# Reading a Binding Site: Antibody Edits Against a RidA Family Protein

The target is a RidA family protein from Pseudomonadota, and the binder is an antibody Fv with a heavy chain (H:) and a light chain (L:). Structures and outcomes alike are computed, not measured: each effect reported here rests on how a structure prediction model scores the interface.

Target sequence: MSDIQYVETSPRYSKAVIHGDTVYLAGQVADDPGGTVQDQMRQILAQIDALLARCGTDKSRLLSAMVLLKDMRDLEAINPLWDAWVVPGRAPTRTPSEARLALPGYLVEVQVTAAR

Starting design, heavy then light chain: VH: QVQLQQSDAELVKPGASVKISCKASGYISGYTSMHWVKQKPEQGLEWIGYIFPSDGDTKYNEKFKGKATLTADKSSSTAYMQLNSLTSEDSAVYFCKMGFSDYWGQGTTLTVSS VL: DIVMTQSQKFMSTSLGNRVSVTCKASQNIYKFLAWFQQKPGQSPKTLIYSTSFKYSGVPDRFTGSGSGTDFTLTINNVQSEDLAEYFCQQTLNLPLTFGGGTKLEIK

Here is the predicted structure of the unmutated complex.
Amino acid sequence: MSDIQYVETSPRYSKAVIHGDTVYLAGQVADDPGGTVQDQMRQILAQIDALLARCGTDKSRLLSAMVLLKDMRDLEAINPLWDAWVVPGRAPTRTPSEARLALPGYLVEVQVTAAR
Amino acid sequence: QVQLQQSDAELVKPGASVKISCKASGYISGYTSMHWVKQKPEQGLEWIGYIFPSDGDTKYNEKFKGKATLTADKSSSTAYMQLNSLTSEDSAVYFCKMGFSDYWGQGTTLTVSS
Amino acid sequence: DIVMTQSQKFMSTSLGNRVSVTCKASQNIYKFLAWFQQKPGQSPKTLIYSTSFKYSGVPDRFTGSGSGTDFTLTINNVQSEDLAEYFCQQTLNLPLTFGGGTKLEIK
């Protein structure tokens, strides 16, 4: 029996995968991307909180984060939201980068891994 | 498990204002949004707007700007929608819905009677 | 505003049948489509988000598909408790907009 668990799965991909003590989240994009980059980032961080909880963990156990921005100049706009969200002393590794995201409405995407 | 409890049905006169509440038993995240939706009998659903209770930031359907005002009280986990200058067109059931979730309030029926 | 059209206002079927509720967007909304179920006298319930992702507790007999402008909610092996109105909603642009609904009657 495989110890791999799949969370919120569609034919193309899963929102989260659990293998052993490690949780892998798909890159999170806002469900409602019509707002500002801050609106999108708030939604993404809330989605991560919910998915980590569904996987039996939380943001105090984050390992790594990749922050993808359509426009790198938006990093300053979303950093205050990130800083208020992370647990003091427990911030994950973080790589911010500029990227052409999968759909034109997306301004930001965040992928994380966490310990279980 | 999150539950959203809305305030009781309201019967009001034209021109009045009403404030509908939506109390959450807890938020999934500090950045959870709260949406508001209008449903008239035998008609479709209309999205009014959303609020982020964390900092009070809002977005509105342009149709409802000036009609609806969304606020939130973080300490009580309660979101509010105030409707102003009521007319018979505002008679409807109003729902709150937590963003990125399947949690809906039970609805609040507003009747504006001349 | 993006207009969402559910061309069938009413559908009638029998227990155990397969039914498809369709939804058409006035422009490309990619995968930004949710489905809701509203039983008589109740609040809506979210079934599906992002075209095909099901919320916890949604029976396997419900599936969502489509992309672009044409989307489908499929209910296999229809049960008596599936008596409801079904709404689609686009989530790409503000304002978020709903289809007009499809009422499913079960004989």
């Amino acid at each position: 029996m495989s110890d791999i668990q799949y969370v919120e799965t569609s034919p193309r991909y899963s929102k989260a995968v659990i293998h052993g003590d490690t949780v892998y989240l798909a890159g999170q994009v806002a469900d409602d991307p019509g707002g500002t980059v801050q609106d999108q980032m708030r939604q993404i961080l809330a989605q991560i909180d919910a998915l980590l909880a569904r996987c039996g963990t939380d943001k105090s156990r984050l390992l790594s984060a990749m922050v993808l921005l359509k426009d790198m100049r938006d990093l300053e706009a979303i950093n205050p939201l990130w800083d208020a969200w992370v647990v003091p002393g427990r911030a994950p590794t973080r790589t911010p980068s500029e990227a052409r995201l999968a759909l034109p409405g997306y301004l930001v995407e965040v992928q994380v891994t966490a310990a279980r | 498990q999150v539950q959203l409890q809305q305030s009781d049905a309201e019967l009001v006169k034209p021109g009045a204002s009403v404030k509908i509440s939506c109390k959450a038993s807890g938020y999934i995240s500090g950045y959870t949004s709260m949406h508001w939706v209008k449903q008239k009998p035998e008609q479709g659903l209309e999205w009014i707007g959303y609020i982020f209770p964390s900092d009070g930031d809002t977005k509105y359907n342009e149709k409802f700007k000036g009609k609806a005002t969304l606020t939130a009280d973080k300490s009580s986990s309660t979101a509010y929608m105030q409707l102003n200058s009521l007319t018979s067109e505002d008679s409807a059931v109003y729902f709150c819905k937590m963003g990125f979730s399947d949690y809906w309030g039970q609805g609040t029926t507003l009747t504006v009677s001349s | 505003d993006i207009v969402m059209t559910q061309s069938q206002k009413f559908m009638s079927t029998s227990l155990g049948n397969r039914v498809s509720v369709t939804c058409k967007a006035s422009q490309n909304i990619y995968k930004f489509l949710a489905w809701f179920q509203q039983k008589p006298g109740q609040s809506p319930k979210t079934l599906i988000y992002s075209t095909s992702f099901k919320y916890s507790g949604v029976p396997d007999r419900f599936t969502g598909s489509g992309s672009g402008t044409d989307f489908t909610l499929t209910i296999n092996n229809v049960q008596s408790e599936d008596l409801a109105e079904y709404f689609c909603q686009q989530t790409l642009n503000l304002p978020l907009t709903f289809g007009g609904g499809t009422k499913l009657e079960i004989k």

Residues are counted sequentially along each chain, not by an antibody numbering scheme. Residues with a prefix belong to the binder; those without one belong to the target.

This site poses a mixed chemical problem. One helix offers acids (D39, D49) beside a base (R42), with small apolar A46 and A50 between them. L45, L81 and W85 add a greasy patch. Loops bring more acids (D31, D32), flexible glycines (G34, G35) and an apolar corner at L103, P104 and Y106. A binder has to answer charge with charge and grease with grease, at close quarters. In the starting design, the heavy chain mostly covers the helices and the light chain mostly covers the loops. That is the first working design.

## 1. Positions H:50 and L:53

Candidate 1 carries two edits: Y to I at position H:50 and F to Y at position L:53. H:Y50, in CDR-H2, hydrogen-bonds to D39. L:F53, in CDR-L2, packs against E8, S10, Y13 and K15. What happens when one hydroxyl goes and another arrives?

Prediction: the candidate is far less likely to bind, by the model, and the working design stays. No reliable pose comes out, so new contacts can't be read. Isoleucine cannot hydrogen-bond through its side chain, so losing the link to D39 may contribute, but the pair does not separate the two effects.

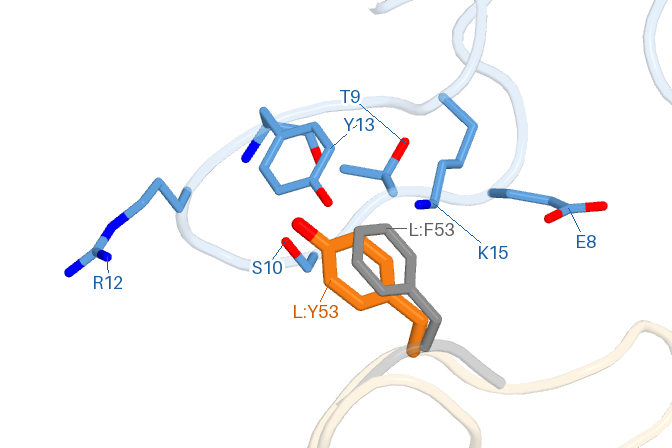
F to Y at position L:53, laid onto the earlier design's pose, with the old side chain gray, the new one orange and target residues including E8, Y13 and K15 blue. Only one of the repeated predictions is pictured each time, with dashes for its possible hydrogen bonds; the text follows the consensus of the predictions, so the two can differ.

## 2. Positions L:53 and L:94

Candidate 2 makes the edit F to Y at position L:53 again, now with L to K at position L:94. L:F53 packs on E8, S10, Y13 and K15, while L:L94, in CDR-L3, rests on G34. Can this side of the site use a hydroxyl and a positive charge?

Prediction: far less likely to bind, according to the model. The working design is unchanged. Again the pose is too uncertain to show where the new side chains go. Lysine's charge has no evident partner at G34, which may be part of the cost.

## 3. Positions H:100 and L:53

Candidate 3 combines F to T at position H:100 with F to N at position L:53. H:F100, in CDR-H3, packs on D31 and Q47; L:F53 has the contacts described above. Both edits replace an aromatic ring with a smaller, polar side chain. Does the interface tolerate that?

Prediction: by the model, this candidate is far less likely to bind, and the working design carries on as it was. There is no dependable pose to inspect. Loss of apolar surface at two places is a plausible reason, though their shares are unknown.

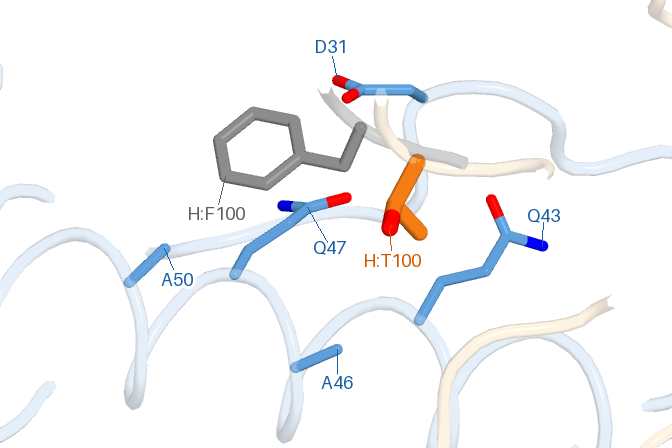
F to T at position H:100, shown with D31, A46, Q47 and other nearby target residues.

## 4. Positions H:100 and L:30

Candidate 4 keeps F to T at position H:100 and pairs it with Y to I at position L:30. H:F100 packs on D31 and Q47. L:Y30, in CDR-L1, packs on L103 and P104. How does the design fare when the second edit is apolar for aromatic?

Prediction: less likely to bind, in the model's view, so the working design stays. The pose is readable this time. H:T100 still packs on Q47 but no longer on D31, and L:I30 keeps L103 but leaves P104. Both new side chains are smaller than the rings they replace, which may explain the thinner contact.

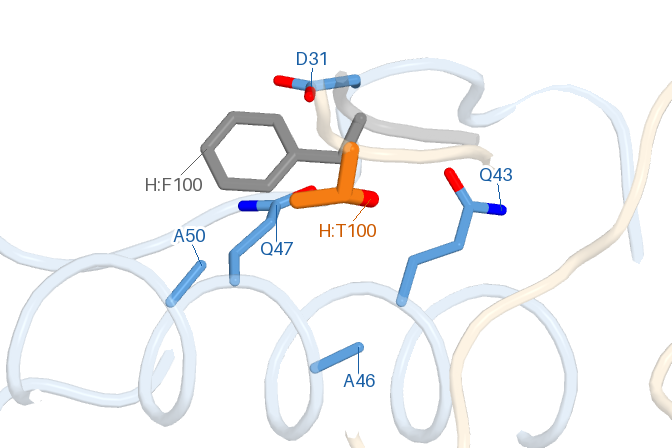
F to T at position H:100, shown with D31, Q43, A46, Q47 and A50.

## 5. Positions H:29 and H:52

Candidate 5 edits S to G at position H:29 and F to L at position H:52. H:S29, in CDR-H1, packs on A46 and D49 and hydrogen-bonds to D49. H:F52, in CDR-H2, packs on D39, R42 and Q43. Are a hydroxyl and a ring needed here?

Prediction: the model rates this candidate far less likely to bind. The working design is kept. No trustworthy pose remains. Glycine has no side chain to hydrogen-bond to D49, and leucine lacks phenylalanine's flat aromatic face; either loss could matter.

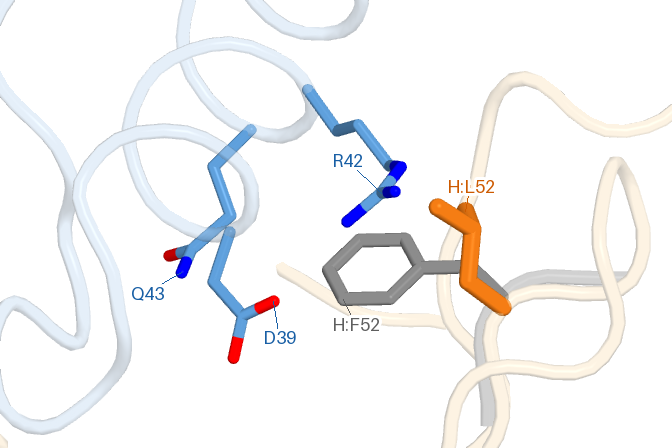
F to L at position H:52, laid onto the earlier design's pose, with D39, R42 and Q43.

## 6. Positions L:91 and L:92

Candidate 6 brings two CDR-L3 edits: T to S at position L:91 and L to N at position L:92. L:T91 hydrogen-bonds to the backbone of D31. L:L92 only grazes P33 and G34. Does a slimmer hydroxyl residue beside a more polar neighbor help or hurt?

Prediction: this candidate is more likely to bind, by the model, and becomes the working design. L:S91 now packs on D32 and hydrogen-bonds to it, while L:N92 touches P33 and G34 as lightly as before. Elsewhere, H:F100 moves from D31 to A46, L:Y49 gives up a hydrogen bond to E8, and L:F53 leaves S10. Serine keeps the hydroxyl with less bulk, which may suit the approach to D32.

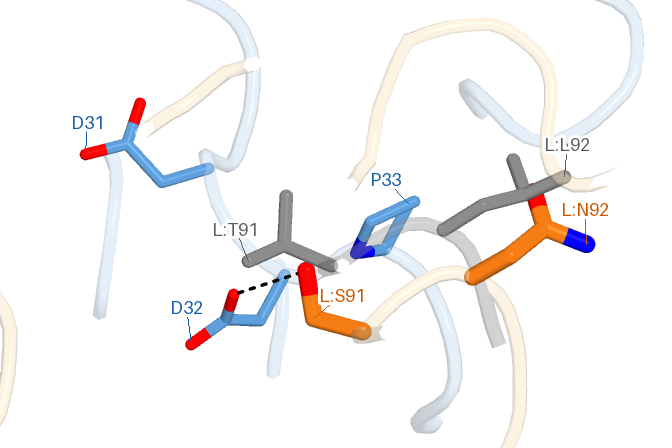
T to S at position L:91 and L to N at position L:92, with D31, D32 and P33.

## 7. Positions H:54 and L:96

Candidate 7 edits S to V at position H:54, in CDR-H2, and L to Q at position L:96, in CDR-L3. In the current working design neither old residue has a steady contact with the target. Can edits at such quiet positions change anything?

Prediction: more likely to bind, the model suggests, and both edits are carried forward. The direct gains are faint: H:V54 brushes R42 and L:Q96 brushes D32. A clearer change appears at H:Y31, which now also packs on A46 and hydrogen-bonds to the backbone of W85. These contacts don't show how either edit would bring that about.

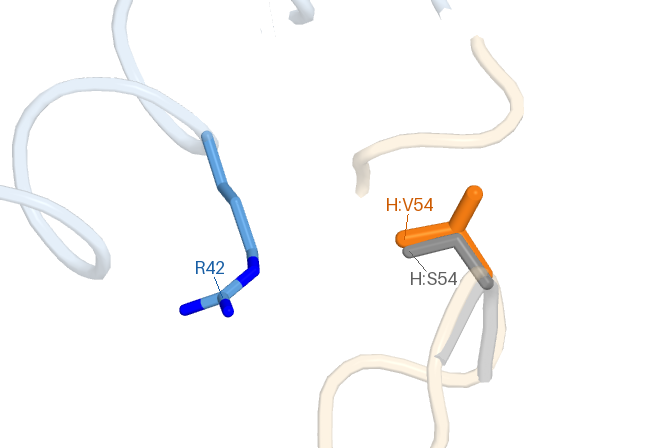
S to V at position H:54, shown with R42.

## 8. Positions H:50 and H:100

Candidate 8 edits Y to W at position H:50 and F to S at position H:100. H:Y50 packs on D39 and hydrogen-bonds to it. H:F100 now packs on A46, Q47 and A50. What is the balance when one ring grows and another disappears?

Prediction: about as likely to bind, by the model, so the working design stays in place. H:W50 still packs on D39 but without the hydrogen bond. H:S100 turns to D31, packing on it and hydrogen-bonding to it, and the backbone of L:S91 gains a hydrogen bond to the backbone of G34. New polar contacts may offset the lost ones.

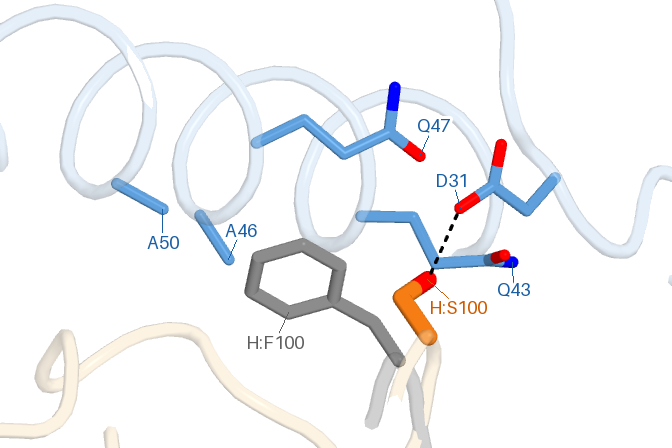
F to S at position H:100, shown with D31, Q43, A46, Q47 and A50.

## 9. Positions H:50 and L:31

Candidate 9 edits Y to N at position H:50 and K to Q at position L:31. H:Y50 both packs on D39 and hydrogen-bonds to it; L:K31, in CDR-L1, packs on L103. Is a short polar residue enough at the first, and a neutral one at the second?

Prediction: less likely to bind, as modelled. The working design does not change. H:N50 makes no lasting contact, and L:Q31 only skims L103 and Y106. The L:S91 backbone again gains a hydrogen bond to the backbone of G34, without rescuing the candidate. Asparagine is much smaller than tyrosine, a likely reason that D39 loses its partner.

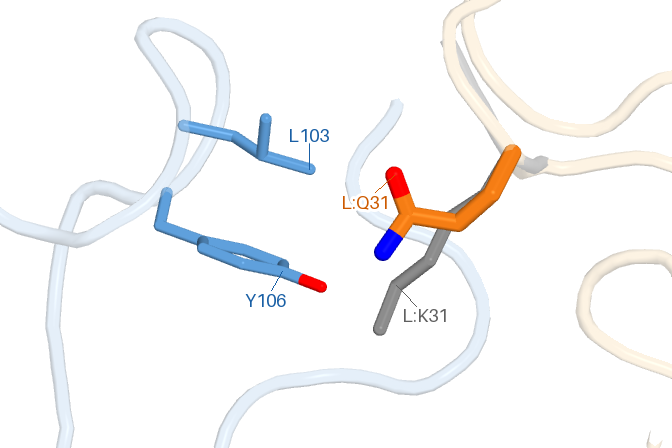
K to Q at position L:31, shown with L103 and Y106.

## 10. Positions H:52 and L:91

Candidate 10 edits F to N at position H:52 and S to A at position L:91. H:F52 packs on D39 and R42. L:S91 packs on D32 and hydrogen-bonds to it. What if the ring turns polar and the hydroxyl is removed?

Prediction: the model finds this candidate far less likely to bind, and the working design holds. The pose is too unsure to interpret. Alanine cannot hydrogen-bond to D32 through its side chain, and asparagine has no ring to lay against R42, so both edits are suspects.

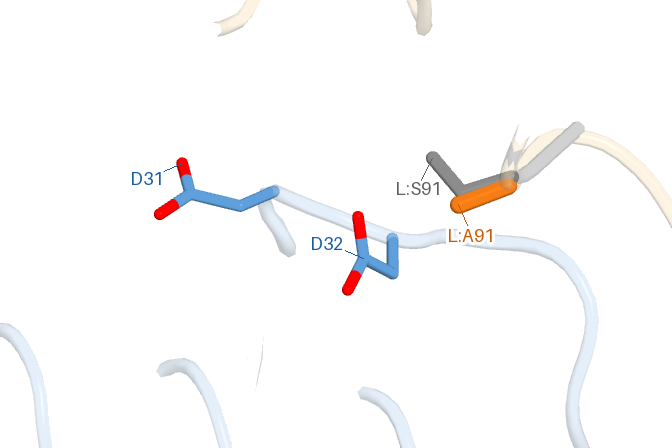
S to A at position L:91, laid onto the earlier design's pose, with D31 and D32.

## 11. Positions H:52 and L:91

Candidate 11 visits the same two positions with larger side chains: F to Y at position H:52 and S to F at position L:91. The old contacts are again D39 and R42 for H:F52, and D32 for L:S91. Does keeping the ring, and adding a second, serve the site?

Prediction: far less likely to bind, by the model; the working design remains. H:Y52 keeps R42 but loses D39. L:F91 packs on D31 and D32, and L:Q96 gains a hydrogen bond to D32. Meanwhile H:K59 stops packing on D39 and L:L94 leaves G35. Phenylalanine offers these acids no hydrogen bond, which may make its extra contact a poor bargain.

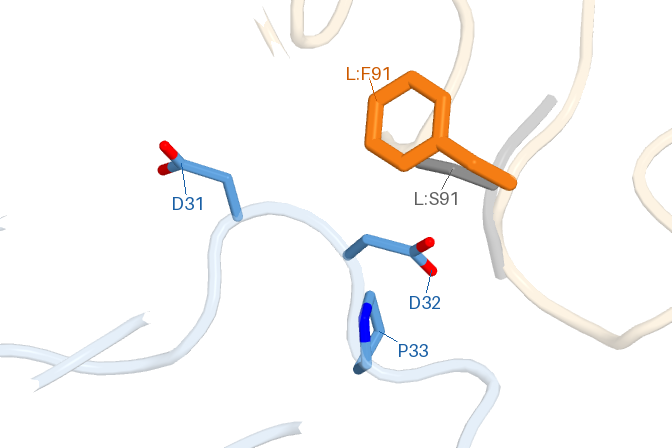
S to F at position L:91, shown with D31, D32 and P33.

## 12. Positions H:31 and H:100

Candidate 12 edits Y to W at position H:31 and F to L at position H:100. H:Y31, in CDR-H1, packs on R42, L45, A46, L81 and W85 and hydrogen-bonds to the backbones of L81 and W85. H:F100 packs on A46, Q47 and A50. Is more aromatic surface worth two hydrogen bonds?

Prediction: more likely to bind, by the model, and this candidate becomes the working design. H:W31 keeps every packing partner and adds A84, though both hydrogen bonds go. H:L100 holds A46 and Q47 and leaves A50. Tryptophan's larger apolar surface probably suits the greasy patch, but the share owed to leucine is unknown.

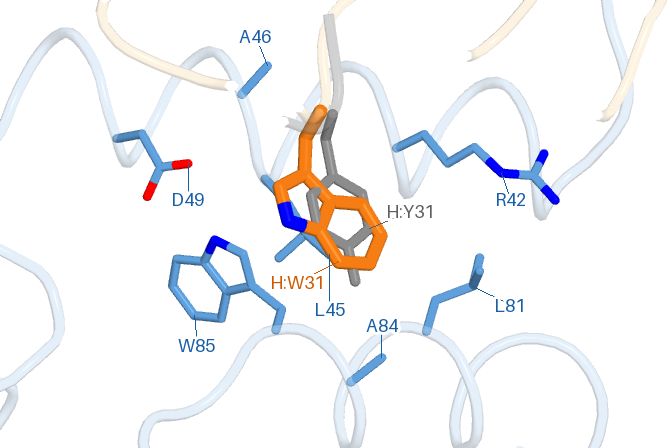
Y to W at position H:31, shown with R42, L45, A46, L81, A84 and W85.

## 13. Positions H:55 and L:94

Candidate 13 edits D to Q at position H:55 and L to Y at position L:94. H:D55, in CDR-H2, packs on R42 and forms a salt bridge with it. L:L94 packs on G34 and G35. Can a neutral polar group stand in for the acid while a ring covers the glycines?

Prediction: far less likely to bind, the model indicates, and the working design is retained. No firm pose emerges. Glutamine carries no charge and so cannot form the salt bridge, a reasonable partial explanation.

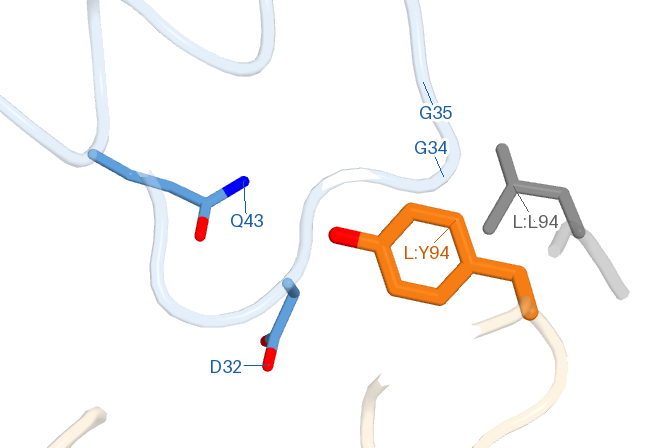
L to Y at position L:94, shown with D32, G34, G35 and Q43.

## 14. Positions H:28 and H:52

Candidate 14 edits I to R at position H:28 and F to L at position H:52. H:I28, in CDR-H1, lightly touches D49, A50 and A53. H:F52 packs on D39, R42 and Q43. On charge alone, arginine might look attractive beside D49. Does it pay?

Prediction: by the model, far less likely to bind. The working design stays. The pose can't be trusted, so whether arginine ever reaches D49 is unknown. As for H:F52, losing its aromatic face over R42 may again contribute.

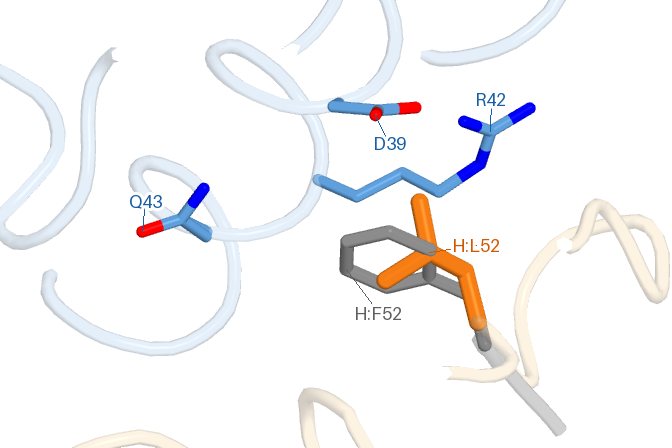
F to L at position H:52, laid onto the earlier design's pose, with D39, R42 and Q43.

## 15. Positions H:50 and H:55

Candidate 15 edits Y to N at position H:50 and D to L at position H:55. H:Y50 packs on D39 and hydrogen-bonds to it; H:D55 packs on R42 and forms a salt bridge with it. Could grease replace charge at the second position?

Prediction: this candidate is far less likely to bind, by the model, leaving the working design as it was. H:N50 has no stable contact, and H:L55 packs on L81 instead of R42. H:S29 stops packing on A46 and D49, and H:W31 leaves R42. Leucine finds an apolar neighbor, but it cannot answer R42's charge.

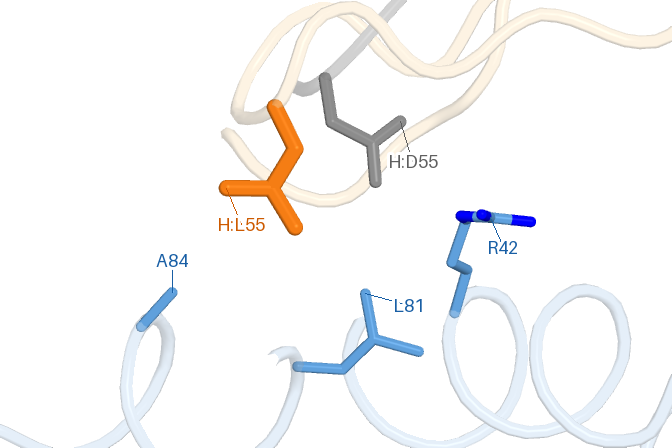
D to L at position H:55, shown with R42, L81 and A84.

## 16. Positions L:30 and L:32

Candidate 16 edits Y to R at position L:30 and F to H at position L:32, both in CDR-L1. L:Y30 packs on L103 and P104, and L:F32 on P33, L103 and Y106. Does this apolar corner accept more polar side chains?

Prediction: far less likely to bind, in the model's estimate, so the working design persists. The interface can't be read with any assurance. Arginine and histidine are both more polar than the residues they replace, which probably fits L103 and its neighbors less well.

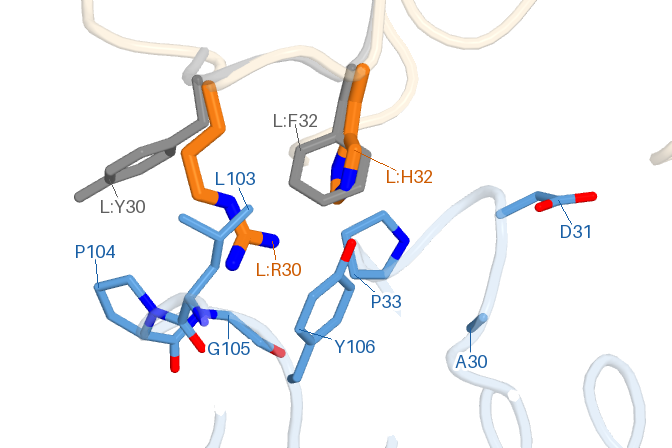
Y to R at position L:30 and F to H at position L:32, laid onto the earlier design's pose, with P33, L103, P104 and Y106 among the target residues.

## 17. Positions H:29 and H:55

Candidate 17 edits S to W at position H:29 and D to Q at position H:55. H:S29 packs on A46 and D49 and hydrogen-bonds to D49. H:D55 packs on R42 and holds it by a salt bridge. Can bulk at one position and a neutral hydrogen-bonder at the other do these jobs?

Prediction: far less likely to bind, by the model, and nothing is carried forward. H:W29 finds no steady contact. H:Q55 does hydrogen-bond to R42 and packs on L81, and H:D57 no longer sits close to D39, an acid of like charge. A neutral hydrogen bond is probably a weaker answer to R42 than a full opposite charge.

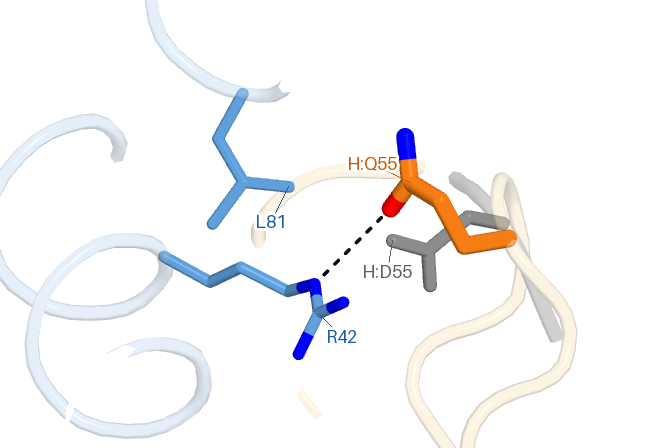
D to Q at position H:55, shown with R42 and L81.

## 18. Positions H:28 and L:30

Candidate 18 edits I to H at position H:28 and Y to N at position L:30. H:I28 lightly touches D49, A50 and A53, while L:Y30 packs on L103 and P104. How much do these two edge positions matter?

Prediction: the model makes this candidate far less likely to bind, and the working design stands. H:H28 has no lasting contact, and L:N30 only grazes L103 and P104. H:T32 gains packing on A46, but H:S29 loses both A46 and its hydrogen bond to D49, and H:W31 leaves R42. Asparagine is small and polar, likely a poor match for the apolar corner.

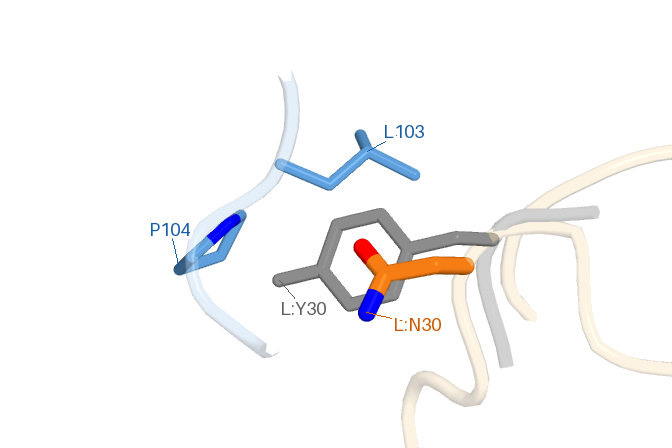
Y to N at position L:30, shown with L103 and P104.

## The design that stands at the end

The overall best is candidate 12. It joins S54V, Y31W and F100L in the heavy chain with T91S, L92N and L96Q in the light chain. By the model, it is far more likely to bind than the starting design.

Final design, heavy then light chain: VH: QVQLQQSDAELVKPGASVKISCKASGYISGWTSMHWVKQKPEQGLEWIGYIFPVDGDTKYNEKFKGKATLTADKSSSTAYMQLNSLTSEDSAVYFCKMGLSDYWGQGTTLTVSS VL: DIVMTQSQKFMSTSLGNRVSVTCKASQNIYKFLAWFQQKPGQSPKTLIYSTSFKYSGVPDRFTGSGSGTDFTLTINNVQSEDLAEYFCQQSNNLPQTFGGGTKLEIK

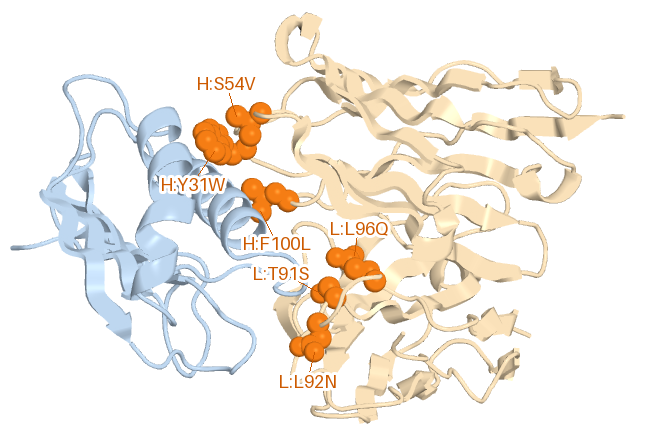
The whole final complex, with the target pale blue, the binder pale orange and the side chains that differ from the start as orange spheres.

## What this target wants from a binder

Every candidate carries two edits, so these lessons describe what the predictions favor, not proven single effects.

Around R42, they favor an acid at H:55 and phenylalanine at H:52. Q and L at H:55, and L, N and Y at H:52, all appear in candidates that fare far worse. At D39, H:K59 supplies a salt bridge in the final design. H:50 seems to want an aromatic that can lie on D39: Y is kept, W appears in an even result, and I and N appear only in losses.

On the greasy patch of L45, A46, L81, A84 and W85, a large aromatic at H:31 looks best, with W in the final design. Nearby, H:29 favors a small hydroxyl residue that reaches D49; G and W both come with large losses. H:28 is best left as I, although its contacts are slight. H:100 is more forgiving: L belongs to the best design, S to an even result, and T only to losses.

For the light chain, the apolar corner at L103, P104 and Y106 favors aromatics at L:30 and L:32, with K kept at L:31. L:53 favors F, since even Y appears only in large losses. By D32, serine at L:91 looks better than A or F. L:94 favors leucine against G34 and G35, over K or Y.

Above all, the predictions advise against leaving R42 without its acid, trading the aromatics at the apolar corner for polar groups, or counting contacts without asking whether their chemistry matches.